# Editing a minibinder against nucleoside diphosphate kinase

A loop threonine, offering hydrogen bonds through both its backbone and its side chain, is the most distinctive residue of this site on nucleoside diphosphate kinase from Dehalococcoides mccartyi. The site also holds many charged side chains and a patch of aromatic and aliphatic ones. The binder is a helical miniprotein of 80 residues.

Target sequence: MERTLLLVKPDGVNRGLSGEILGRMEKLGLKLIGLRMLQMDAVLADKHYAPHRARPFFKDLVTYITSGPITAAVFEGENAVEKMRKAMGATDPAKSEKGTVRGDLGIDIEQNTVHGSDSAENAKHEISLFFSESELVNYDRR

Starting binder sequence: SAIRKIIRSIRLGQGDPDFEKDLPDHLETFKKMFEKVKGDISEEAAEEIEKLFEEIEKNPKNYEKKVDRISEILEEELNQ

This is the structural model for those sequences.
């Protein structure tokens, strides 16, 4: 079973969208196995955005993701990474299809509501930043 | 400001793992936003930004430094 990370970004949390977004992911048949709400600090944000650390926009990314609380969740299922990313829609909400998270609920490129891991390898790394193994659960999903 | 919005869109958009894949759509959006503010910046800055957009369209594989330069020019104009 493949795992992936979902983040509901500050613009999604401050609009009260975490529940609807989590519900959409469960309706794909993905199993929710970890869930927490947190205020990211600069240390965690630095680790999450480490691939961009040398880029001129790195500080802007850190500033944005730390601007308010986020909802972090781990989903598990067949092709979880691809299924979640298709359900999220395109990076730019204005270009996202109706029925996707960003197409229905997103604001713009700057405030595009959600993050989903882009590969199983990156998902493994990203999950470890937000969750310990004891914070991930196992159960049978119908 | 509208100029600040373009800068944040360029900078924050690049944090998305799909940014490069979606680059043509992003350029279209950035160009539309730029056209709304073009009269608010120097003619020299506007010409350089237009040239950068054209260069990215011709060779998208080298886009990163050029989009960063677009946001830098806009920020320099705000600090005038």
């Amino acid at each position: 079973m493949e795992r992936t990370l979902l983040l509901v970004k500050p613009d999604g949390v401050n609009r009260g969208l975490s529940g609807e977004i989590l519900g959409r992911m469960e309706k794909l048949g993905l199993k929710l196995i970890g869930l927490r709400m947190l205020q990211m600090d600069a240390v965690l944000a630095d680790k999450h955005y480490a691939p961009h650390r040398a880029r001129p926009f790195f500080k802007d990314l850190v500033t944005y993701i730390t601007s308010g609380p986020i909802t972090a969740a781990v989903f598990e299922g067949e092709n979880a990474v691809e299924k979640m990313r298709k359900a999220m829609g395109a990076t730019d909400p204005a270009k996202s299809e109706k029925g996707t998270v960003r197409g229905d609920l997103g604001i713009d490129i700057e405030q595009n509501t959600v993050h989903g891991s882009d590969s199983a390898e990156n998902a493994k790394h990203e999950i470890s930043l937000f969750f310990s193994e004891s914070e991930l659960v196992n159960y049978d999903r119908r | 400001s509208a100029i600040r919005k373009i800068i944040r869109s360029i900078r924050l958009g690049q944090g998305d793992p799909d940014f490069e894949k979606d680059l043509p759509d992003h350029l279209e959006t950035f160009k539309k936003m730029f056209e709304k503010v073009k009269g608010d910046i120097s003619e020299e800055a506007a010409e350089e930004i237009e040239k950068l957009f054209e260069e990215i369209e011709k060779n998208p594989k080298n886009y990163e430094k050029k989009v960063d330069r677009i946001s830098e020019i806009l920020e320099e104009e705000l600090n005038q």

All structures here are computed, so every effect on binding is a prediction rather than a measurement.

At the start, binder helix 1 lies against target Phe57, Asp60, Leu61, Tyr64 and Glu110. The following loop reaches that threonine, Thr91, along with target Arg85 and Arg102. Helix 2 runs past target Thr91, Lys95 and Ile109, and helix 4 meets target Arg55. Each design is made from, and compared with, the best one so far, called the reference.

## 1. G13W+G15M

Q: What happens when two glycines in binder helix 1 become tryptophan and methionine?

A: G13W+G15M is strongly disfavored by the calculation. In the reference, binder Gly13 grazes target Ile109, while Gly15 lies near target Tyr49, His52, Phe57 and Leu61. The edited binder cannot be placed reliably. Bulky side chains probably keep the helix from approaching so closely, though neither edit can be blamed individually. The starting design remains the reference.

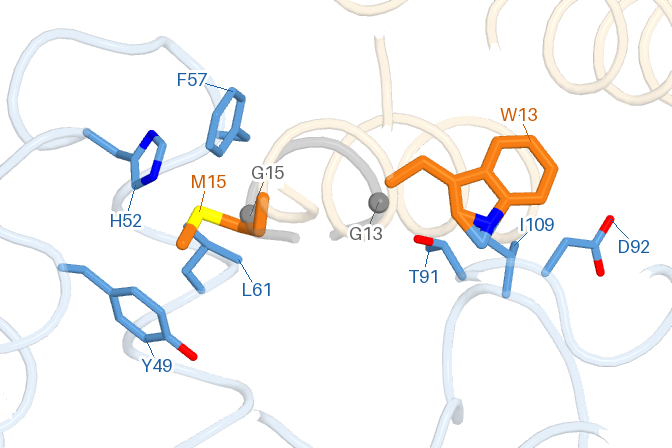
G13W+G15M near target Tyr49, His52, Phe57, Leu61 and Ile109, with old side chains in gray, new ones in orange and target residues in blue. Only one of the repeated predictions is pictured each time, with dashes for its possible hydrogen bonds; the discussion ignores those that don't recur across predictions.

## 2. G15L+E64S

Q: How does the binder fare with leucine at position 15 in helix 1 and serine at position 64 in helix 4?

A: Predicted affinity falls steeply with G15L+E64S, and both edits are dropped. No dependable binding arrangement emerges. Leucine may crowd target His52, Phe57 and Leu61, as methionine may have done. However, serine also cannot replace the salt bridge from binder Glu64 to target Arg55, so either edit could contribute.

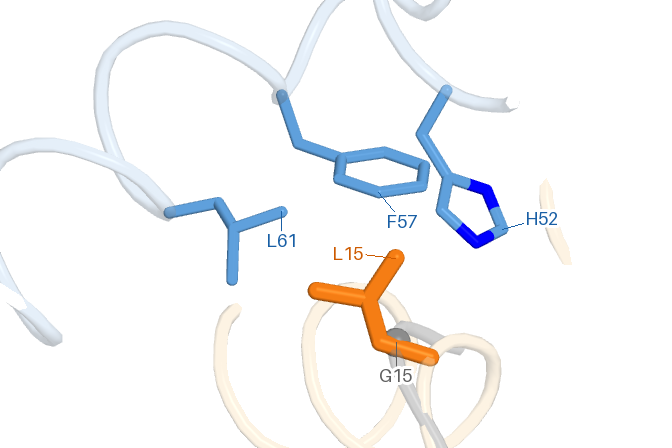
G15L beside target His52, Phe57 and Leu61.

## 3. D16E+F30S

Q: What follows from lengthening an acid in the binder loop while replacing a helix 2 phenylalanine with serine?

A: D16E+F30S leaves predicted affinity about level, so the reference stands. Binder Glu16 keeps aspartate's target partners, Thr91, Arg102 and Asn112, and adds a salt bridge to Lys9. Ser30 gives up the ring's contact with target Ile109. Elsewhere, binder Lys5 loses its bridge to target Glu110, and binder Asp22 its hydrogen bond to the Thr91 backbone. Gains and losses may cancel.

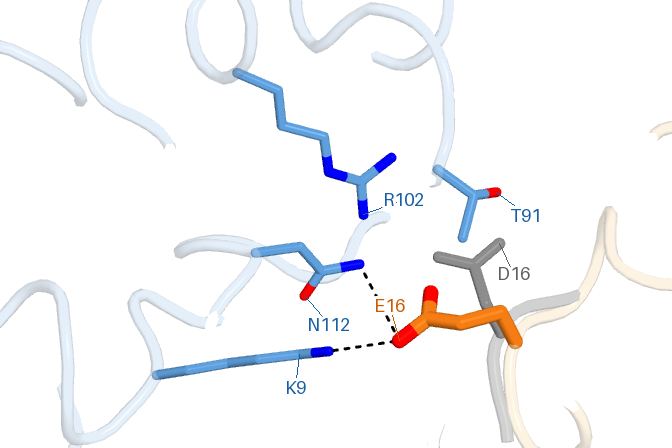
D16E among target Lys9, Thr91, Arg102 and Asn112.

## 4. D22E

Q: Does one extra methylene at position 22 in binder helix 2 matter?

A: D22E outperforms the reference in silico and takes its place. Like aspartate, binder Glu22 hydrogen-bonds to the backbone and side chain of target Thr91, but it also rests against target Ala90. In this background, the longer acid plausibly helps by adding packing while preserving the polar contacts.

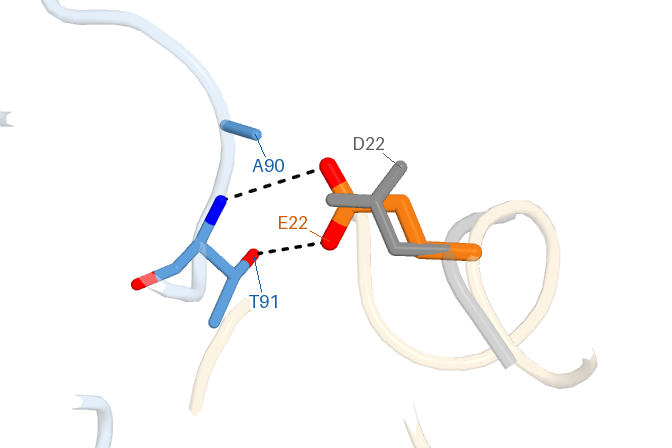
D22E next to target Ala90 and Thr91.

## 5. E22D+G39D

Q: What is the effect of placing aspartate at both positions 22 and 39 of binder helix 2?

A: E22D+G39D is predicted to destabilize the complex and is set aside. Binder Asp22 retains the hydrogen bonds to target Thr91 but no longer packs against Ala90. Position 39 has no lasting target contact in either form. The lost packing may explain the decline, although an indirect effect of G39D cannot be excluded.

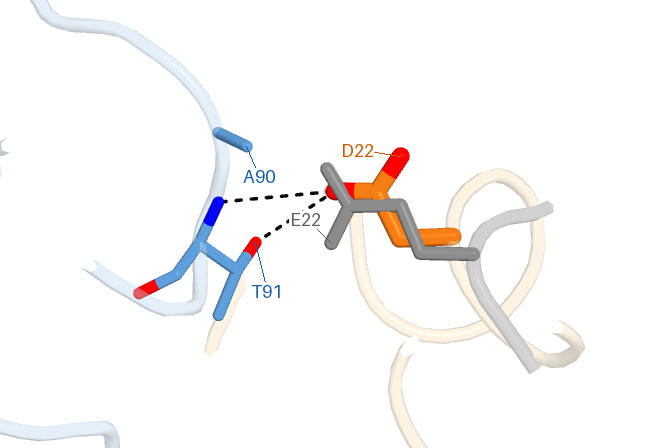
E22D alongside target Ala90 and Thr91.

## 6. H26L+K61E

Q: How does a leucine in binder helix 2, paired with a charge reversal in a loop, compare with the reference?

A: Predicted affinity rises with H26L+K61E, and both edits are carried forward. In the reference, binder His26 leans on target Thr91 alone, whereas Leu26 also meets Ile109. A nonpolar side chain should suit that isoleucine and the threonine's methyl group. Binder position 61 makes no persistent target contact, so leucine is the likelier cause, but the edits are not tested separately.

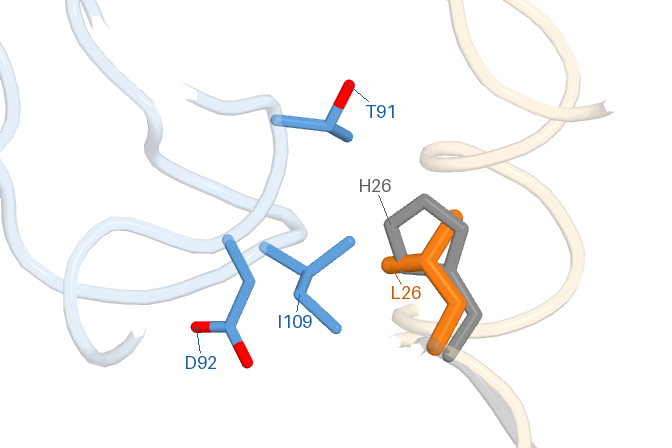
H26L with target Thr91, Asp92 and Ile109.

## 7. E44K

Q: What does reversing a charge in binder helix 3 do?

A: E44K is essentially neutral in the calculation and is not kept. Neither glutamate nor lysine engages the target steadily from here, which probably explains why the sign of the charge matters little.

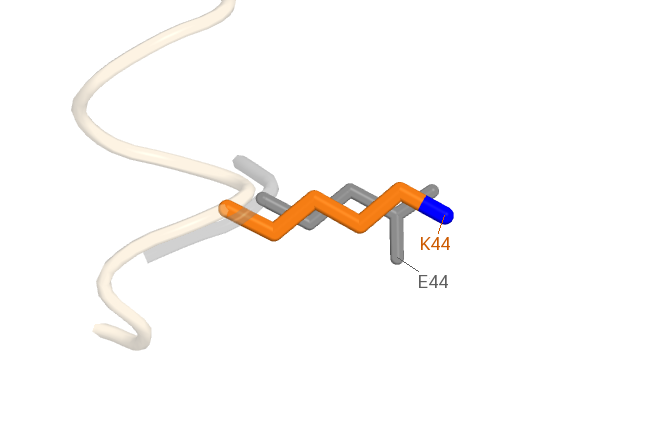
E44K, with no target residue near enough to be drawn.

## 8. D16Q+L23F

Q: What happens when the binder loop trades an acid for an amide and helix 2 gains a phenylalanine?

A: D16Q+L23F performs about like the reference in silico, and neither edit is retained. Binder Gln16 still sits against target Thr91, but exchanges aspartate's hydrogen bond to it and salt bridge to Arg102 for a hydrogen bond to Asn112. Binder position 23 has no regular target partner before or after. A neutral polar residue thus seems acceptable at position 16.

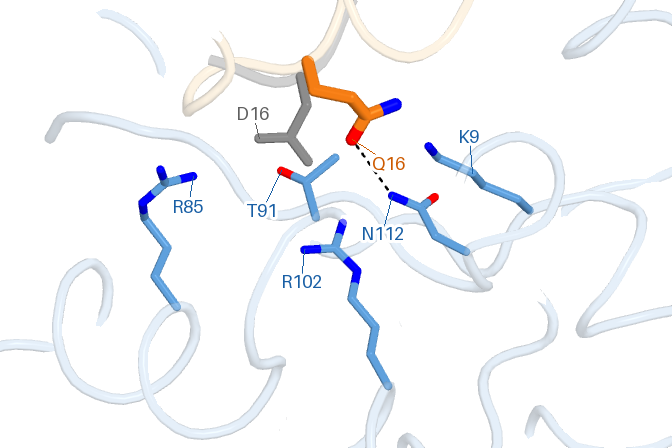
D16Q amid target Lys9, Arg85, Thr91, Arg102 and Asn112.

## 9. G13A

Q: How does the complex respond to a methyl group at position 13 of binder helix 1?

A: Predicted affinity hardly moves with G13A, so glycine stays. Both residues only brush target Thr91 and Ile109, suggesting room for a very small side chain. Binder Leu26 loses its packing against Ile109 without evident cost, a reason for caution in crediting that contact alone for design 6.

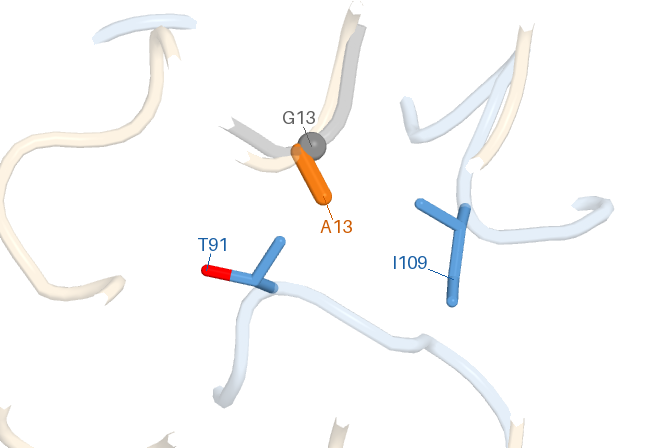
G13A near target Thr91 and Ile109.

## 10. D16E+D25G

Q: What results from glutamate at binder loop position 16 together with glycine at position 25 in helix 2?

A: D16E+D25G is favored by the calculation and becomes the reference. Binder Glu16 bridges to target Lys9 as well as Arg102, and hydrogen-bonds to Asn112 instead of Thr91, against which it still packs. Binder Pro17 gains contact with target Arg85, while Gly25 largely gives up aspartate's contact with target Lys95.

The longer acid seems well suited to reaching both positive groups. Yet D16E brings no net gain in design 3, with a different companion edit and background, so the credit belongs to the pair.

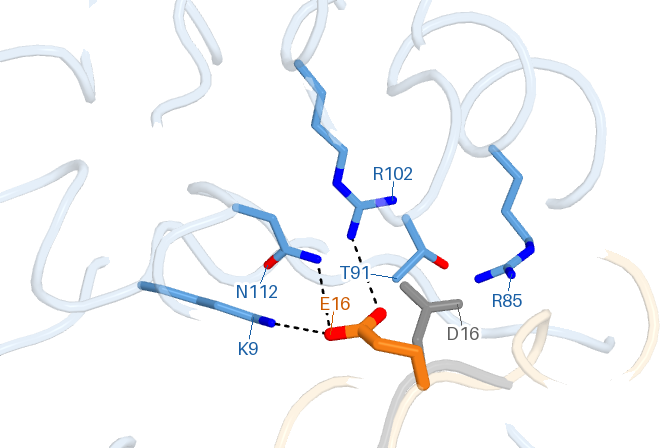
D16E surrounded by target Lys9, Arg85, Thr91, Arg102 and Asn112.

## 11. E22D

Q: What does shortening binder Glu22 do on its own in the current reference?

A: E22D makes little difference to predicted affinity, and Glu22 remains. Asp22 loses target Ala90 but keeps the hydrogen bonds to Thr91 and, in this background, packs against it too. Binder Lys32 also comes close to the similarly charged target Lys95. The advantage of glutamate in design 4 apparently depends on the surrounding sequence.

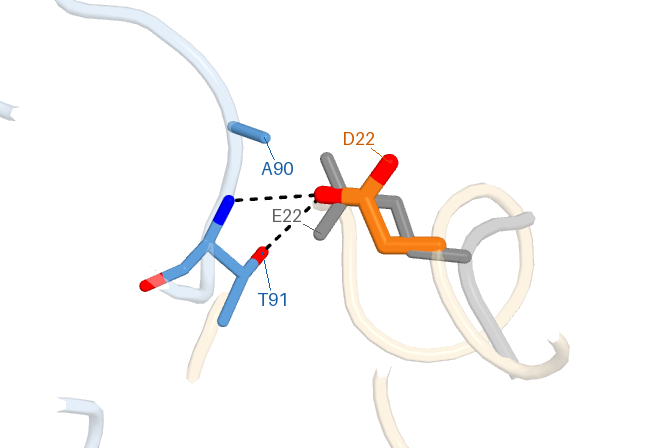
E22D beside target Ala90 and Thr91.

## 12. E28W

Q: How does tryptophan compare with glutamate at position 28 in binder helix 2?

A: The calculation shows no clear preference, and E28W is not adopted. Binder Glu28 forms a salt bridge with target Lys95, whereas Trp28 lies against the same residue. Lysine has both a charged tip and a hydrocarbon stem, so one kind of contact may substitute for the other.

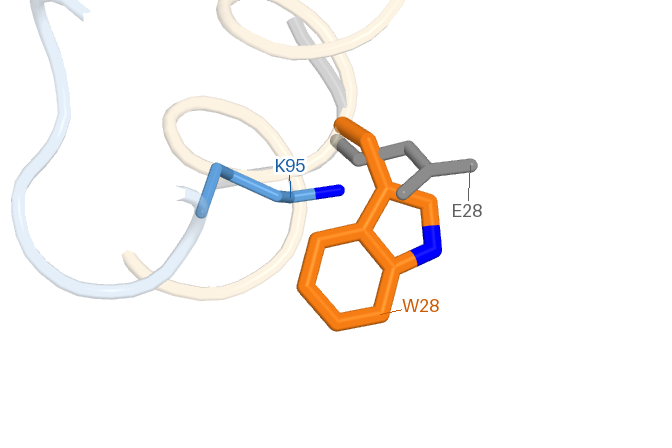
E28W next to target Lys95.

## 13. R11Y+T29S

Q: What happens when a helix 1 arginine becomes tyrosine and a helix 2 threonine becomes serine?

A: R11Y+T29S underperforms by a wide margin in silico and is discarded. Binder Arg11 lies against target Phe57 and pairs with Asp60. Tyr11 instead meets target Arg55 and Pro56, hydrogen-bonding to the latter's backbone. Ser29 keeps neither threonine's hydrogen bond to target Asp92 nor its contact with Ile109.

The whole binder shifts. Its Arg4 takes over Phe57 and Asp60, but its Leu12 loses target Asp60, Tyr64 and Glu110. One or both original residues probably help hold the helices in register.

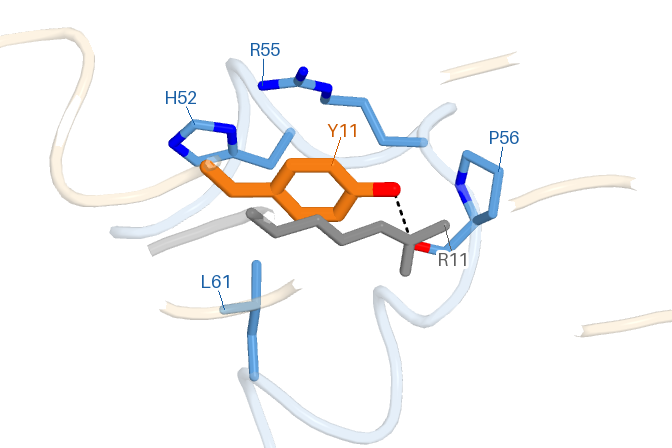
R11Y near target His52, Arg55, Pro56 and Leu61, with the old binder laid onto the new pose.

## 14. E16W+E22L

Q: How does the binder fare with hydrophobic residues at loop position 16 and helix 2 position 22?

A: E16W+E22L is predicted to destabilize the complex severely, so the reference holds. The binder finds no trustworthy placement, leaving no new contacts to interpret. Tryptophan cannot reproduce the salt bridges to target Lys9 and Arg102, and a leucine side chain cannot hydrogen-bond to Thr91. Both look poorly matched to this polar region, though their shares of the loss are unknown.

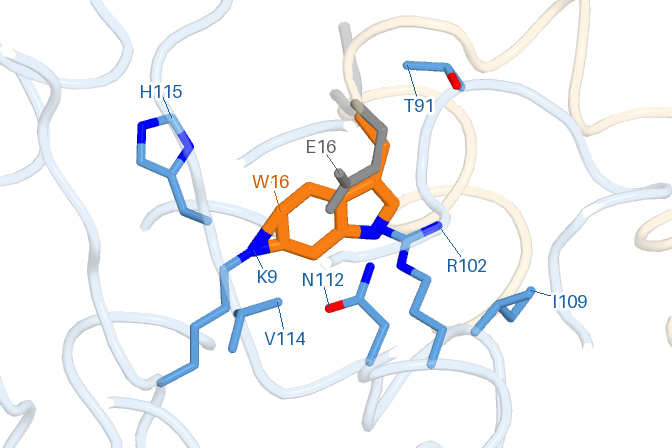
E16W among target Lys9, Thr91, Arg102, Asn112 and His115.

## 15. I6L+G13A

Q: What comes of two conservative edits in binder helix 1?

A: With I6L+G13A, predicted affinity stays about where it is, and neither edit is kept. Binder position 6 has no sustained target contact either way. Ala13 again skims target Thr91 and Ile109, and binder Ser9 picks up contact with Ile109. An added contact evidently need not bring a computed gain.

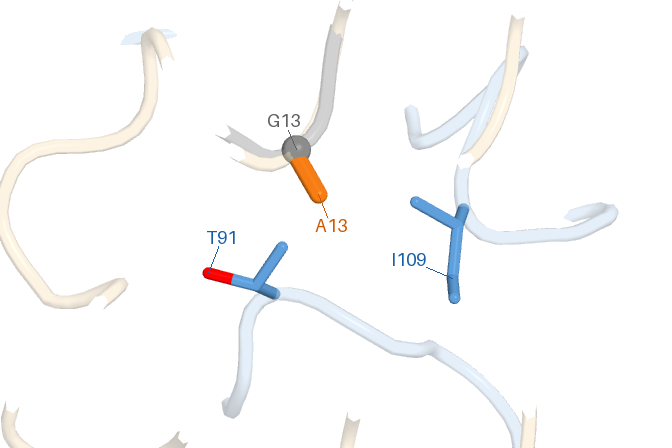
G13A alongside target Thr91 and Ile109.

## 16. E22P

Q: What does proline do at position 22 in binder helix 2?

A: Predicted affinity falls sharply with E22P, and glutamate is retained. Pro22 loses both the hydrogen bonds to target Thr91 and the packing against Ala90 and Thr91. Binder Lys32 approaches target Lys95, but it does so without penalty in design 11. Since aspartate preserves the hydrogen bonds and fares much better, their loss is the likelier cause, perhaps compounded by proline's backbone constraints.

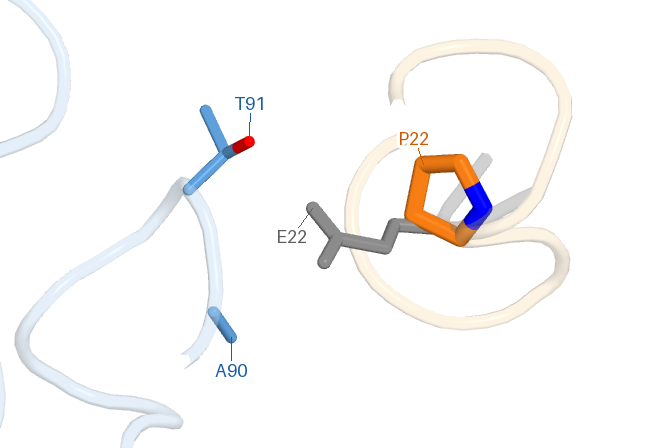
E22P near target Ala90 and Thr91.

## 17. L12Y+L26H

Q: What follows when leucines in binder helices 1 and 2 become tyrosine and histidine?

A: The calculation heavily disfavors L12Y+L26H, and both leucines stay. Binder Tyr12 still contacts target Asp60, Leu61, Tyr64 and Glu110, even adding a hydrogen bond to the Asp60 backbone, and binder Gln14 gains one to target Arg55. However, binder Lys5 loses its bridge to Glu110, and binder Arg8 and Arg11 lose packing against Glu110 and Asp60, respectively. His26 keeps target Thr91 but not Ile109. The larger ring at position 12 may unsettle helix 1, and the return to histidine may add to the cost.

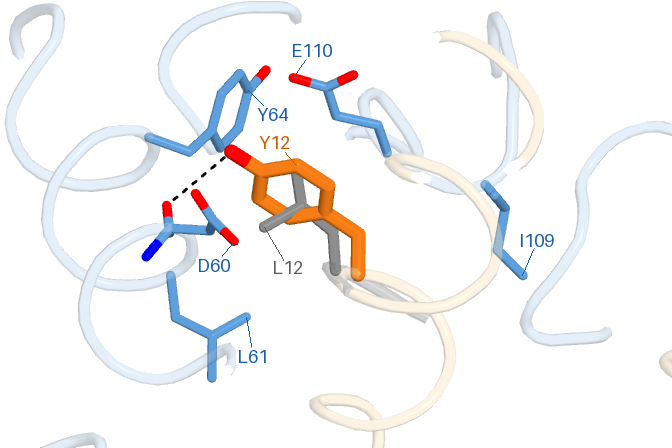
L12Y amid target Asp60, Leu61, Tyr64, Ile109 and Glu110.

## 18. D18Q+D68M

Q: What is the effect of neutralizing aspartates in the binder loop and helix 4?

A: D18Q+D68M roughly ties with the reference in silico and is not carried forward. Binder Gln18 replaces a salt bridge to target Arg85 with hydrogen bonds to Arg85 and Thr91. Met68 keeps contact with target Pro56 but loses the bridge to Arg55. Binder Lys5 gains contacts with target Asp108, Glu110 and Gln111, while binder Pro17 and Glu64 lose some packing. These exchanges may balance out.

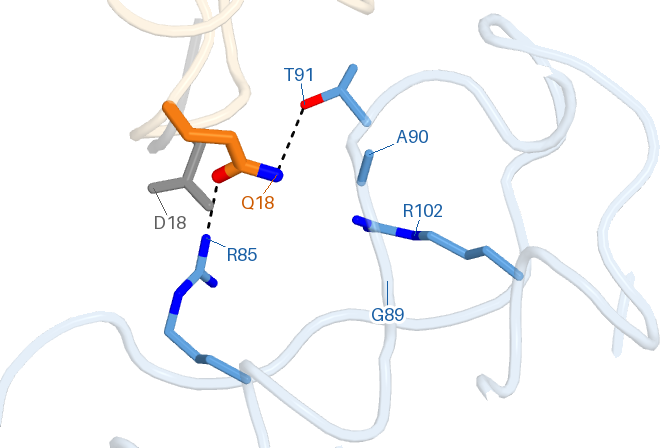
D18Q with target Arg85, Gly89, Ala90, Thr91 and Arg102.

## 19. E47K

Q: Does exchanging glutamate for lysine at position 47 in binder helix 3 matter?

A: E47K has no appreciable effect on predicted affinity, so the reference is unchanged. As at binder position 44, neither side chain holds a contact with the target, which fits the neutral result.

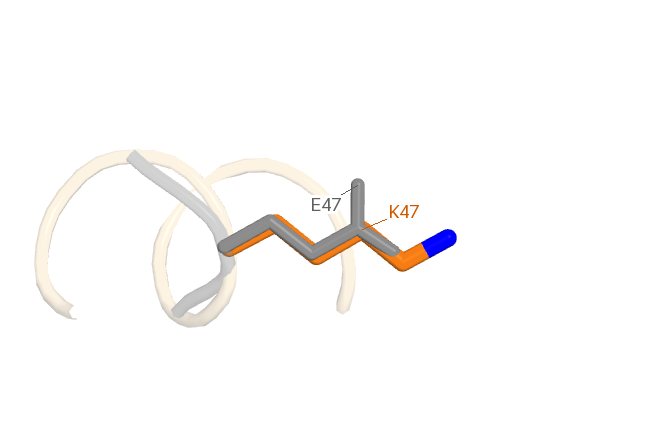
E47K, with no target residue within drawing range.

## What this target wants from a binder

The best overall is design 10, which carries D16E+D22E+D25G+H26L+K61E relative to the start. It far outperforms the starting design in silico, and its interface is modelled with confidence.

Final binder sequence: SAIRKIIRSIRLGQGEPDFEKELPGLLETFKKMFEKVKGDISEEAAEEIEKLFEEIEKNPENYEKKVDRISEILEEELNQ

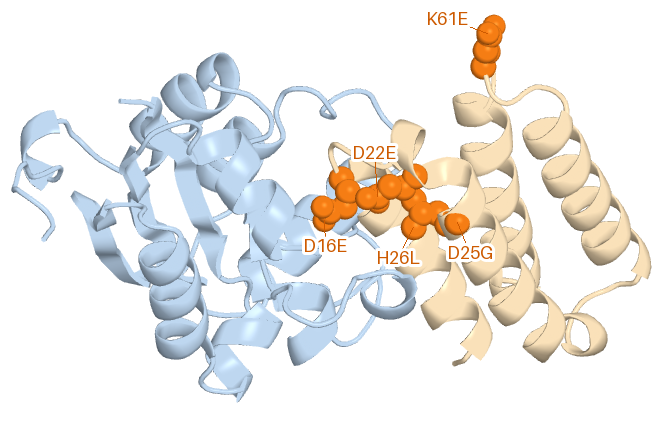
The whole final complex, with the target in pale blue, the binder in pale orange and side chains that differ from the start as orange spheres.

Around target Thr91, the predictions favor binder acids at positions 16 and 22. Glu16 reaches target Lys9, Arg102 and Asn112, although aspartate and glutamine appear workable. Glu22 hydrogen-bonds to Thr91, and aspartate can match it in some backgrounds. Nearby, the favored design covers target Ile109 with binder Leu26, Thr29 and Phe30, with Thr29 also hydrogen-bonding to target Asp92.

Along helix 1, the predictions favor keeping binder Arg11 against target Phe57 and Asp60, Leu12 against target Leu61 and Tyr64, and glycine or alanine at position 13. They also favor keeping Gly15, whose backbone hydrogen-bonds to target His52 in the final model. Binder Lys5 and Arg8 complement the target's acidic patch at Asp108 and Glu110, though neither is tested by an edit. Binder positions 6, 18, 23, 28, 44, 47 and 68 appear tolerant of the edits tried.

The predictions argue against proline at binder position 22. On the less direct evidence of paired edits, they also advise avoiding bulk at positions 13 and 15, tyrosine at 11 or 12, and hydrophobic replacements for the acids at 16 and 22.